Engineer: The binder covers a mostly helical surface of a bacterial stress-response A/B barrel domain-containing protein, where greasy side chains lie among polar ones. The binder is a minibinder of 81 residues.

Target sequence: MRLTCSLHILQRMQRVKHLGLLQFKEGVSEIQITMCFQALESLKVNIPGLLDLAHGPYAGAEGLNDHFSHAFIMTFEDTKALETYLPHPEHERVKSLVLPHIKKLIVFDFLA

Starting binder: QRNFDPQAQLDRMQRAADDLMARWRRVPGLTDADLRHARSTADFFLDFARKRADTLTEAEFEEIERTMVETVENILREALQ

Modelled complex:
Amino acid sequence: MRLTCSLHILQRMQRVKHLGLLQFKEGVSEIQITMCFQALESLKVNIPGLLDLAHGPYAGAEGLNDHFSHAFIMTFEDTKALETYLPHPEHERVKSLVLPHIKKLIVFDFLA
Amino acid sequence: QRNFDPQAQLDRMQRAADDLMARWRRVPGLTDADLRHARSTADFFLDFARKRADTLTEAEFEEIERTMVETVENILREALQ
């Protein structure tokens, strides 16, 4: 009897990286920005298959950030987890808290 | 030394949230899910301020309260469209 489970154990697992670049509207304060990222942080507890979340202000020296001041990157265990996240009620709640302060958002998803 | 009471600011924010929800609960066309979303949003702002009460300035408390009211009203207004 052959166990096909062993092939899946040896397979390299690719996660989904969900990268966002944020430009805030003029007049958005530091406390409002802090609130936005605290709302984003709540997703770590509430979203199945969200393995990691990092975020921060632009810290580069090259100036190639095209006015985007902040970024986040989420690591999802697989594509199914990302697909479940996109319509998730907790994601919708966080968008309601964050999007009113955003002038421009770029999202870039990739496998790694 | 502070020249204001952080707990009084938190109490004021709580009353603002409660009053806001009481007014909007009476508006026809809002579902229970809409009102739960709005309450959850208000509670986020209250918790945010509560966790930082020892370091926030009076102006920052006022800004958080203003942002709470604006955000909750936008959510409920969008839900009626």

How do they meet?

Analyst: Binder helices 2 and 3 lie across two stretches of the target, one bearing Ile31, Met35 and Gln38, the other Arg93, Ser96 and Leu97. Every structure and outcome here is computed, and none is a measurement of binding.

Engineer: Each substitution is in the binder, and each design is compared with the baseline, the best so far. What about p.Ser40Asn with p.Glu63Asp? Ser40 grazes target Arg93, while Glu63 hydrogen-bonds to target Ser29 and rests on Ile31.

Analyst: The design is predicted to bind more weakly. Asn40 has no steady contact, and Asp63 keeps Ile31 but loses the hydrogen bond, probably because it is shorter.

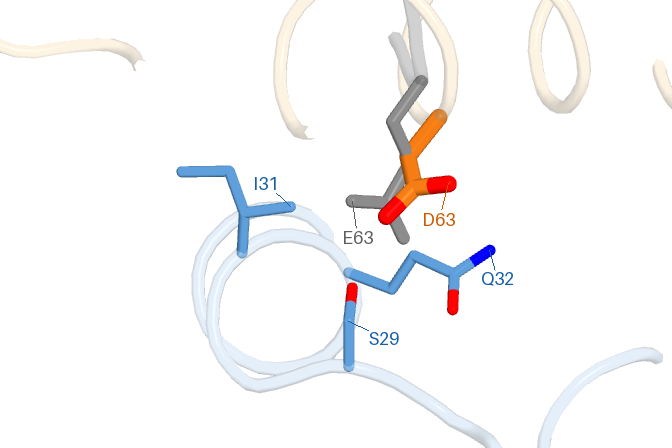
The p.Glu63Asp substitution beside target Ser29, Ile31 and Gln32, with the old side chain gray, the new one orange and target residues blue. Here and below, any dashes link polar atoms that lie close in one sampled model; the text goes by what most predictions agree on, which may be fewer bonds.

Engineer: Take p.Phe45Ile with p.Phe48Leu. Phe45 touches target Met35 and Leu97, and Phe48 spans target Ile31, Thr34, Met35 and Gln38.

Analyst: Predicted binding is reduced. Ile45 retains only Leu97 and Leu48 only Gln38. Both lose target Met35, suggesting that these smaller side chains cannot cover what the rings do.

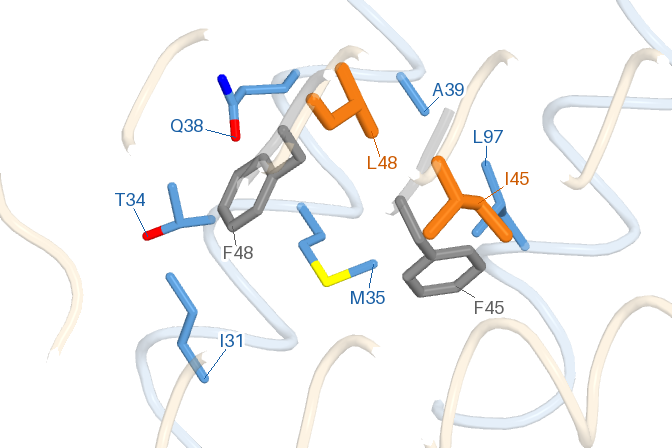
The p.Phe45Ile and p.Phe48Leu substitutions near target Met35, Gln38 and Leu97.

Engineer: Suppose those rings undergo p.Phe45Ile and p.Phe48Lys, along with p.Leu56Glu in a loop that touches target Ile31.

Analyst: That is predicted to diminish binding sharply, and the model cannot place the binder reliably. Two new charges facing a greasy patch are a plausible cause, since burying a charge costs its hydration.

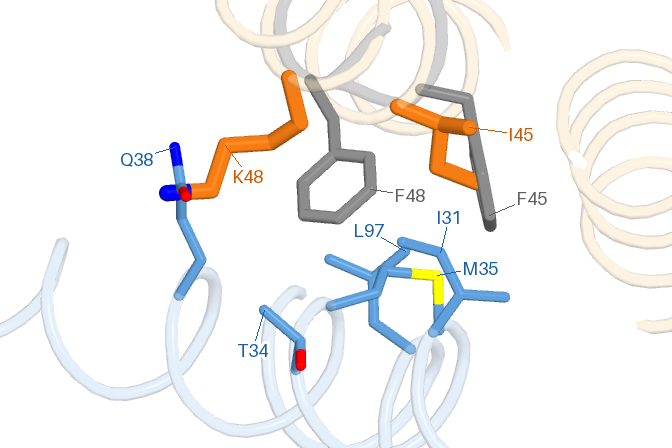
The p.Phe45Ile and p.Phe48Lys substitutions, overlaid on the baseline pose, near target Ile31, Met35 and Leu97.

Engineer: And p.Met21Leu with p.Glu63Val? Met21, in helix 1, has no steady target contact, while Glu63 meets target Ser29 and Ile31.

Analyst: This design is predicted to bind more tightly and becomes the baseline. Val63 gives up the hydrogen bond but nestles against target Ile31 and Gln32, and binder Glu60 also reaches Ile31. A nonpolar neighbor probably suits Ile31, though Leu21 could contribute indirectly.

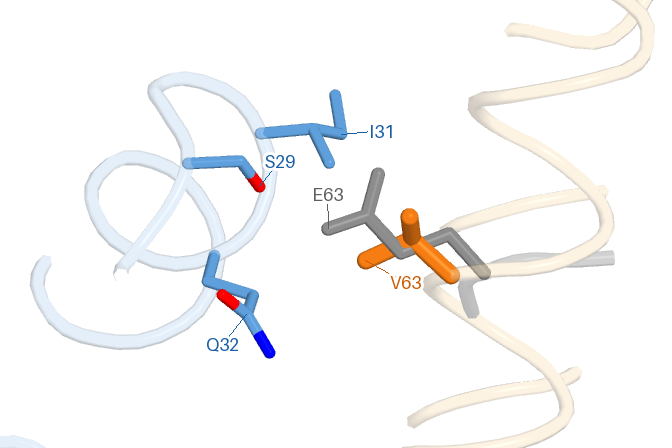
The p.Glu63Val substitution beside target Ser29, Ile31 and Gln32.

Engineer: Consider p.Phe48Tyr with p.Thr67Ile. Phe48 covers the patch around target Met35, and Thr67 touches Met35 while hydrogen-bonding to target Gln32.

Analyst: Predicted binding is greatly reduced, with no dependable pose. One substitution adds a hydroxyl where there may be no room, and the other removes a hydrogen-bonding one. Either could be responsible.

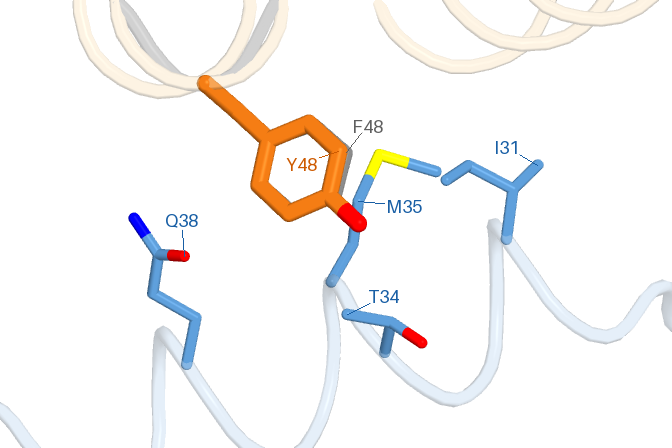
The p.Phe48Tyr substitution, overlaid on the baseline pose, near target Ile31, Thr34, Met35 and Gln38.

Engineer: What of p.Ile64Val with p.Arg66Gln? Ile64 lies against target Ile31 and Met35, and Arg66 has no lasting contact.

Analyst: Predicted binding is essentially unchanged, so the baseline stays. Val64 holds Met35 alone and Gln66 stays clear of the target. That contact with Ile31 appears dispensable.

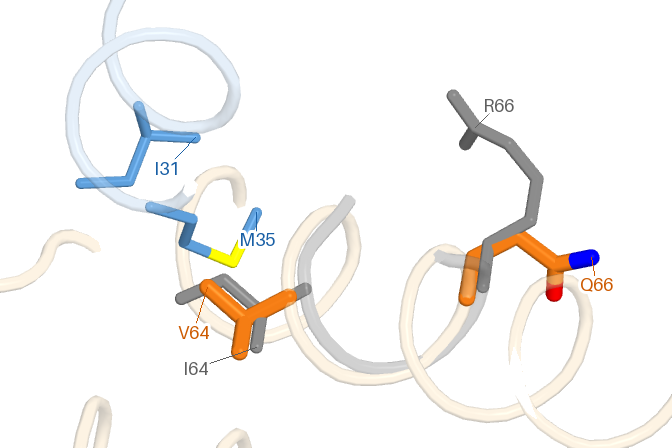
The p.Ile64Val and p.Arg66Gln substitutions, with target Ile31 and Met35.

Engineer: How about p.Glu60Met with p.Thr71Phe? Glu60 leans on target Ile31, and Thr71 brushes target Ser96 and Leu97.

Analyst: The pair is predicted to diminish binding. Met60 loses its contact, while Phe71 reaches target Leu97, Pro100 and His101. Binder His37, Phe44 and Ile75 lose their contacts with Arg93, Gln38 and Ser96 respectively, so the ring may push its neighbors out of place.

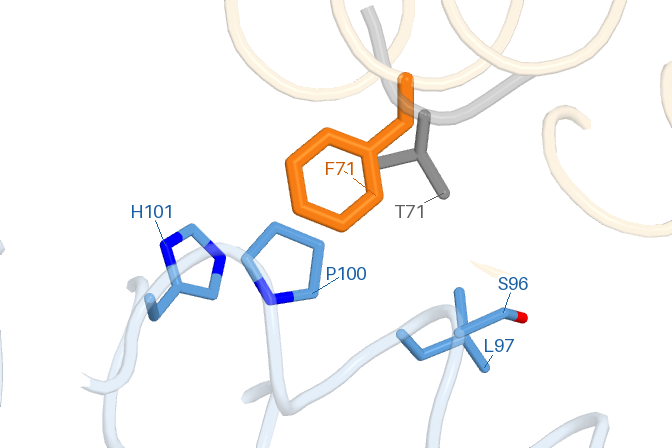
The p.Thr71Phe substitution near target Ser96, Leu97, Pro100 and His101.

Engineer: Then p.Phe44Arg with p.Phe48Leu? Phe44 contacts target Met35, Gln38, Ala39 and Leu97, and Phe48 shares Met35 and Gln38 with it.

Analyst: The design is predicted to bind far more weakly, and its placement is uncertain. Losing both rings while adding a charge likely dismantles the hydrophobic center.

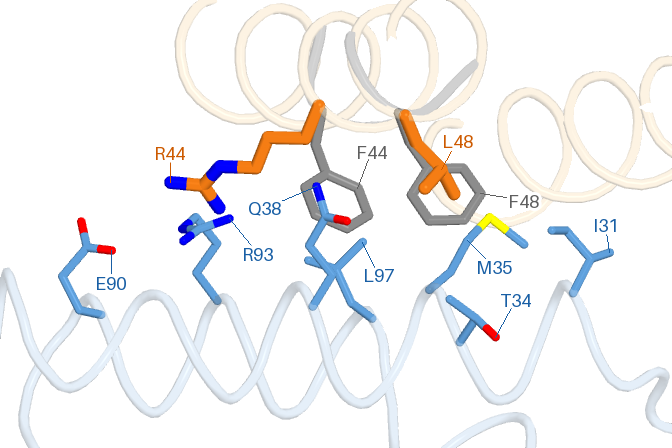
The p.Phe44Arg and p.Phe48Leu substitutions, overlaid on the baseline pose, near target Met35, Gln38 and Leu97.

Engineer: Take p.Met13Ile, p.His37Tyr and p.Ile64Val. Met13 makes no steady contact, His37 rests on target Arg93, and Ile64 meets target Ile31 and Met35.

Analyst: Predicted binding is improved, and all three enter the baseline. Tyr37 lies against target Arg93 and hydrogen-bonds to its backbone, and binder Ser40 gains a hydrogen bond to that arginine. Ile13 stays off the target and Val64 keeps only Met35, as before, so the larger ring is the likeliest contributor, though it is not isolated.

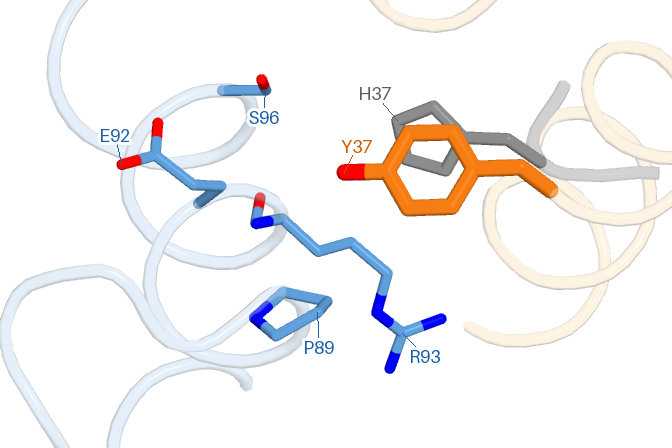
The p.His37Tyr substitution near target Glu92, Arg93 and Ser96.

Engineer: What about p.Thr41Leu with p.Phe45Tyr? Thr41 only skims target Arg93 and Leu97, while Phe45 sits on target Met35 and Leu97.

Analyst: Together they are predicted to boost binding, and both are carried forward. Leu41 presses on target Ser96 and Leu97, and Tyr45 keeps the old ring's partners. Binder Tyr37 adds hydrogen bonds to Ser96 and the Glu92 backbone, although binder Thr71 loosens from Leu97. Leucine may fill space that threonine leaves open.

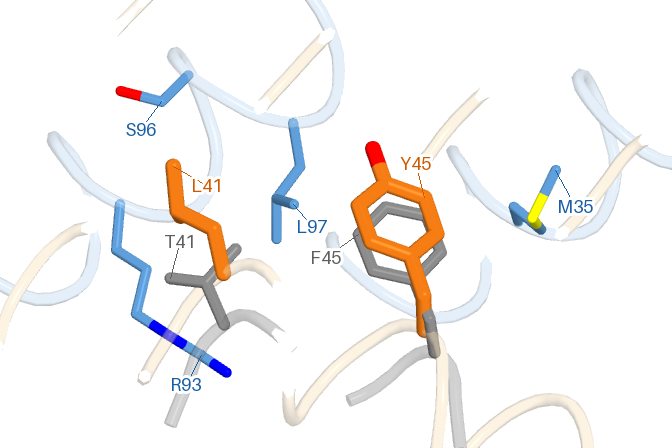
The p.Thr41Leu and p.Phe45Tyr substitutions near target Met35, Ser96 and Leu97.

Engineer: And p.Ser40Glu with p.Ile75Ala? Ser40 has a backbone hydrogen bond with target Arg93, and Ile75 grazes target Ser96.

Analyst: Predicted binding holds about level, and neither is kept. Glu40 merely brushes Arg93, and Ala75 loses touch. Placing opposite charges nearby evidently does not guarantee a salt bridge.

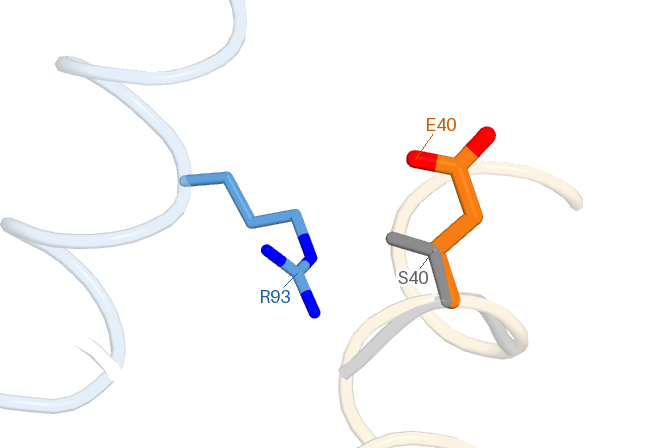
The p.Ser40Glu substitution beside target Arg93.

Engineer: Consider p.Tyr37Asp with p.Val64Arg. Tyr37 engages target Glu92, Arg93 and Ser96, and Val64 touches target Met35.

Analyst: These are predicted to diminish binding severely, leaving no trustworthy pose. Aspartate lacks the ring's broad surface, and arginine brings charge against a methionine, so both may hurt.

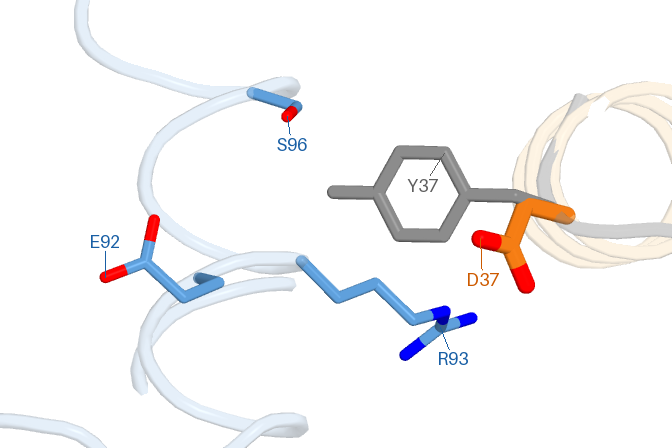
The p.Tyr37Asp substitution, overlaid on the baseline pose, near target Glu92, Arg93 and Ser96.

Engineer: What if p.Tyr37Arg replaces that ring, alongside p.Leu41Glu and p.Val63Ala? Leu41 contacts target Ser96 and Leu97, and Val63 contacts target Ile31 and Gln32.

Analyst: The design is predicted to bind more weakly. Glu41 forms a salt bridge with target Arg93 and still touches Leu97, but Arg37 and Ala63 make only glancing contacts, and binder Phe44 loses Met35. The ion pair apparently cannot repay the lost packing.

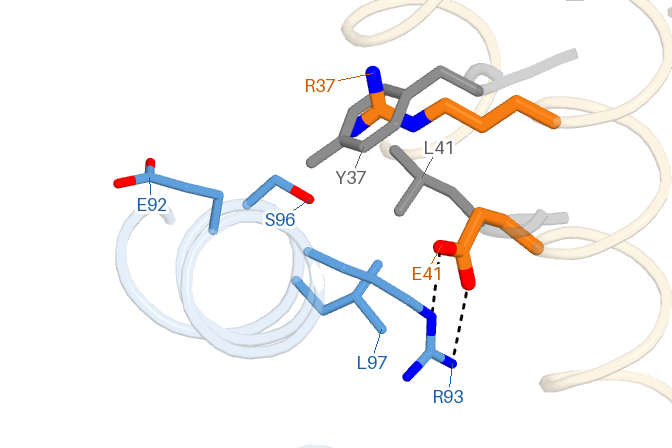
The p.Tyr37Arg and p.Leu41Glu substitutions near target Arg93, Ser96 and Leu97.

Engineer: How about p.Phe44Leu with p.Val63Ala? Phe44 bridges target Met35 and Leu97, and Val63 lies on target Ile31 and Gln32.

Analyst: Predicted binding is much reduced, and no convincing pose emerges. Both replacements are nonpolar but smaller, suggesting that size and shape matter as well as greasiness.

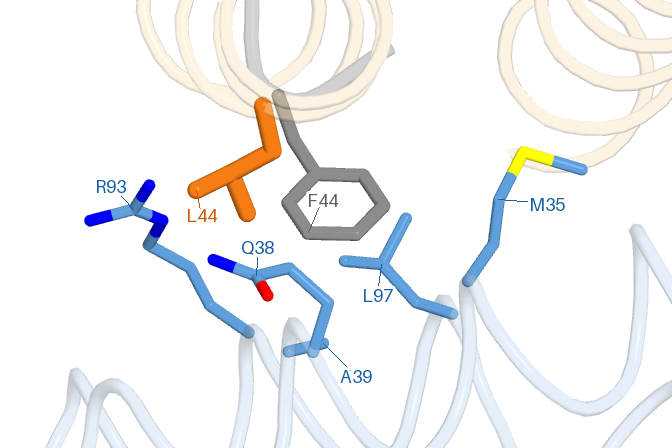
The p.Phe44Leu substitution near target Met35, Gln38, Ala39 and Leu97.

Engineer: Then p.Gln9Glu with p.Tyr37Phe? Gln9 has no steady contact, while Tyr37 hydrogen-bonds to target Ser96 and the backbones of Glu92 and Arg93.

Analyst: Predicted binding is about the same, so the baseline stands. Glu9 stays off the target, and Phe37 lies against all three residues without the hydrogen bonds. The ring therefore seems to matter more than its hydroxyl.

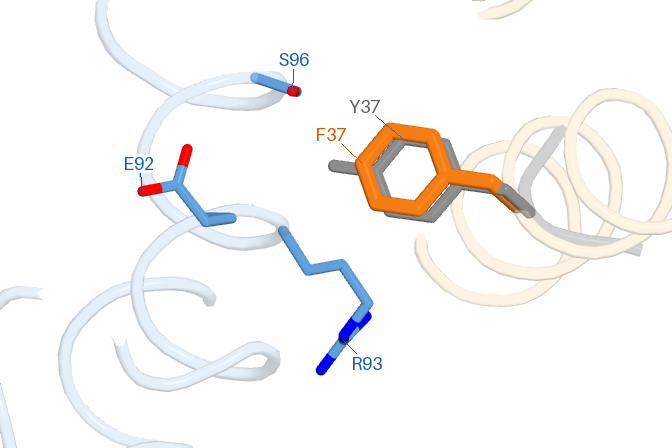
The p.Tyr37Phe substitution near target Glu92, Arg93 and Ser96.

Engineer: Take p.Tyr45Trp with p.Val63Ser. Tyr45 touches target Met35 and Leu97, and Val63 touches target Ile31 and Gln32.

Analyst: This design is predicted to bind much more weakly. Trp45 keeps both partners, but Ser63 makes only faint contacts and binder Phe44 loses Met35. Crowding by tryptophan, lost nonpolar contact at position 63, or both could explain it.

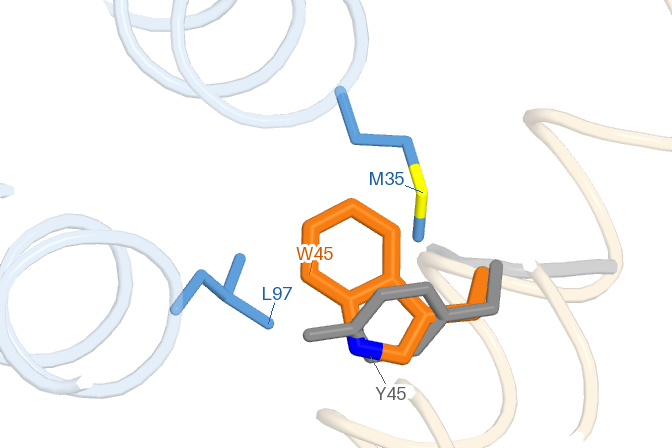
The p.Tyr45Trp substitution beside target Met35 and Leu97.

Engineer: And p.Arg39Gln with p.Ile75Ala? Arg39 has no lasting contact, and Ile75 brushes target Ser96.

Analyst: Predicted binding is effectively unchanged, and neither is adopted. Neither new residue holds the target. Binder Tyr37 and Ser40 lose their hydrogen bonds with Arg93 while binder Thr71 settles on Leu97, suggesting some give at this edge.

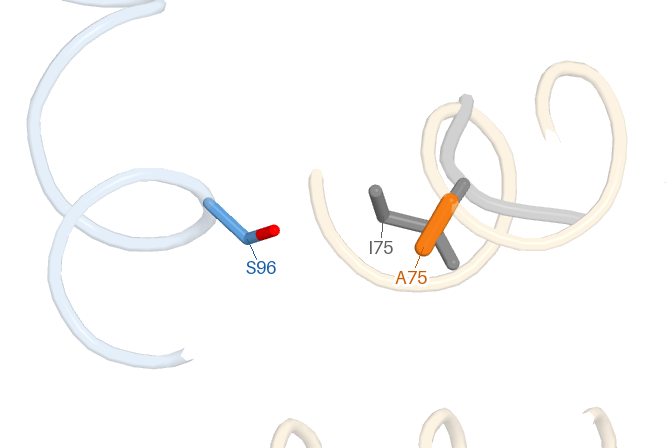
The p.Ile75Ala substitution beside target Ser96.

Engineer: What of p.Ser40Ile, p.Phe44Trp and p.Val64Leu? Ser40 bonds with target Arg93, Phe44 meets target Met35, Gln38, Ala39 and Leu97, and Val64 meets Met35.

Analyst: The trio is predicted to diminish binding. Ile40 trades the hydrogen bond for packing on Arg93, while Trp44 and Leu64 keep the same partners. The contacts offer no clear explanation.

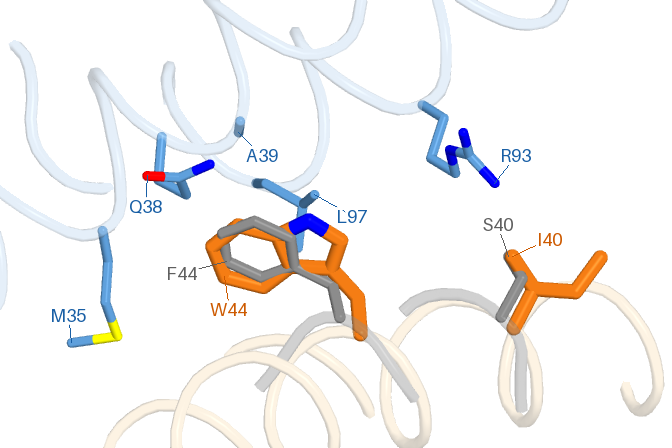
The p.Ser40Ile and p.Phe44Trp substitutions near target Met35, Arg93 and Leu97.

Engineer: Consider p.Tyr45Trp, p.Phe48Trp and p.Thr71Leu. Tyr45 contacts target Met35 and Leu97, Phe48 covers target Ile31, Thr34, Met35 and Gln38, and Thr71 skims target Ser96 and Leu97.

Analyst: Predicted binding is heavily reduced. Trp45 and Leu71 contact much what their predecessors do, but Trp48 loses Thr34, and binder Tyr37 loses its hold on Glu92 and Arg93. The bulkier rings may shift helix 2.

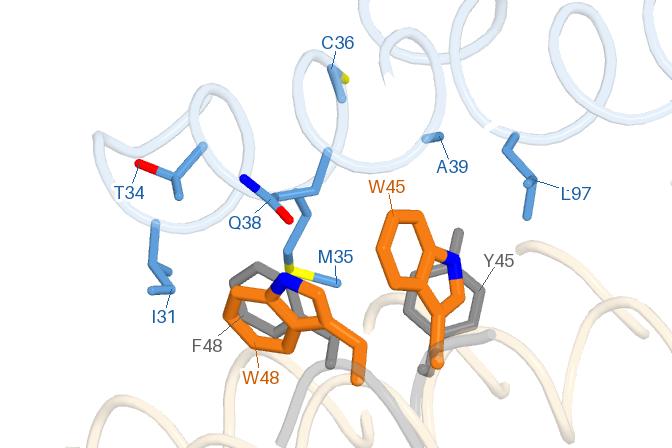
The p.Tyr45Trp and p.Phe48Trp substitutions near target Ile31, Thr34, Met35 and Leu97.

Engineer: Which design is best overall?

Analyst: The one carrying p.Met13Ile, p.Met21Leu, p.His37Tyr, p.Thr41Leu, p.Phe45Tyr, p.Glu63Val and p.Ile64Val. It is predicted to bind far more tightly than the starting binder, with a confidently modelled interface.

Final binder: QRNFDPQAQLDRIQRAADDLLARWRRVPGLTDADLRYARSLADFYLDFARKRADTLTEAEFEVVERTMVETVENILREALQ

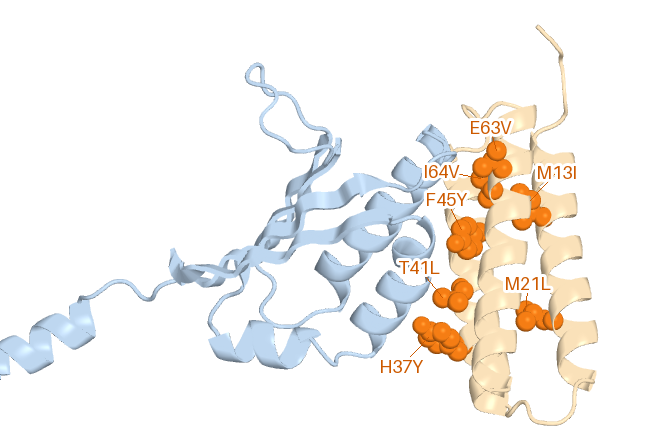
The whole final complex, with the target pale blue, the binder pale orange and side chains that differ from the start as orange spheres.

Engineer: So what does this target want from a binder?

Analyst: The predictions favor an aromatic center over target Met35 and Leu97, with phenylalanine at binder positions 44 and 48 and tyrosine or phenylalanine at 45. Beside it, they favor tyrosine or phenylalanine at 37 against target Arg93, leucine at 41 against Leu97, valine at 63 against Ile31, and valine or isoleucine at 64 against Met35. Binder Arg52 and Thr67 supply modelled hydrogen bonds to target Gln38 and Gln32, while positions 39, 66 and 75 seem tolerant.

They disfavor charges on the hydrophobic patch, smaller side chains or tryptophan in place of the central rings, shrinking Val63, and bulk at 71. Because the substitutions come in groups, these are patterns across designs, and each single residue's share remains an inference.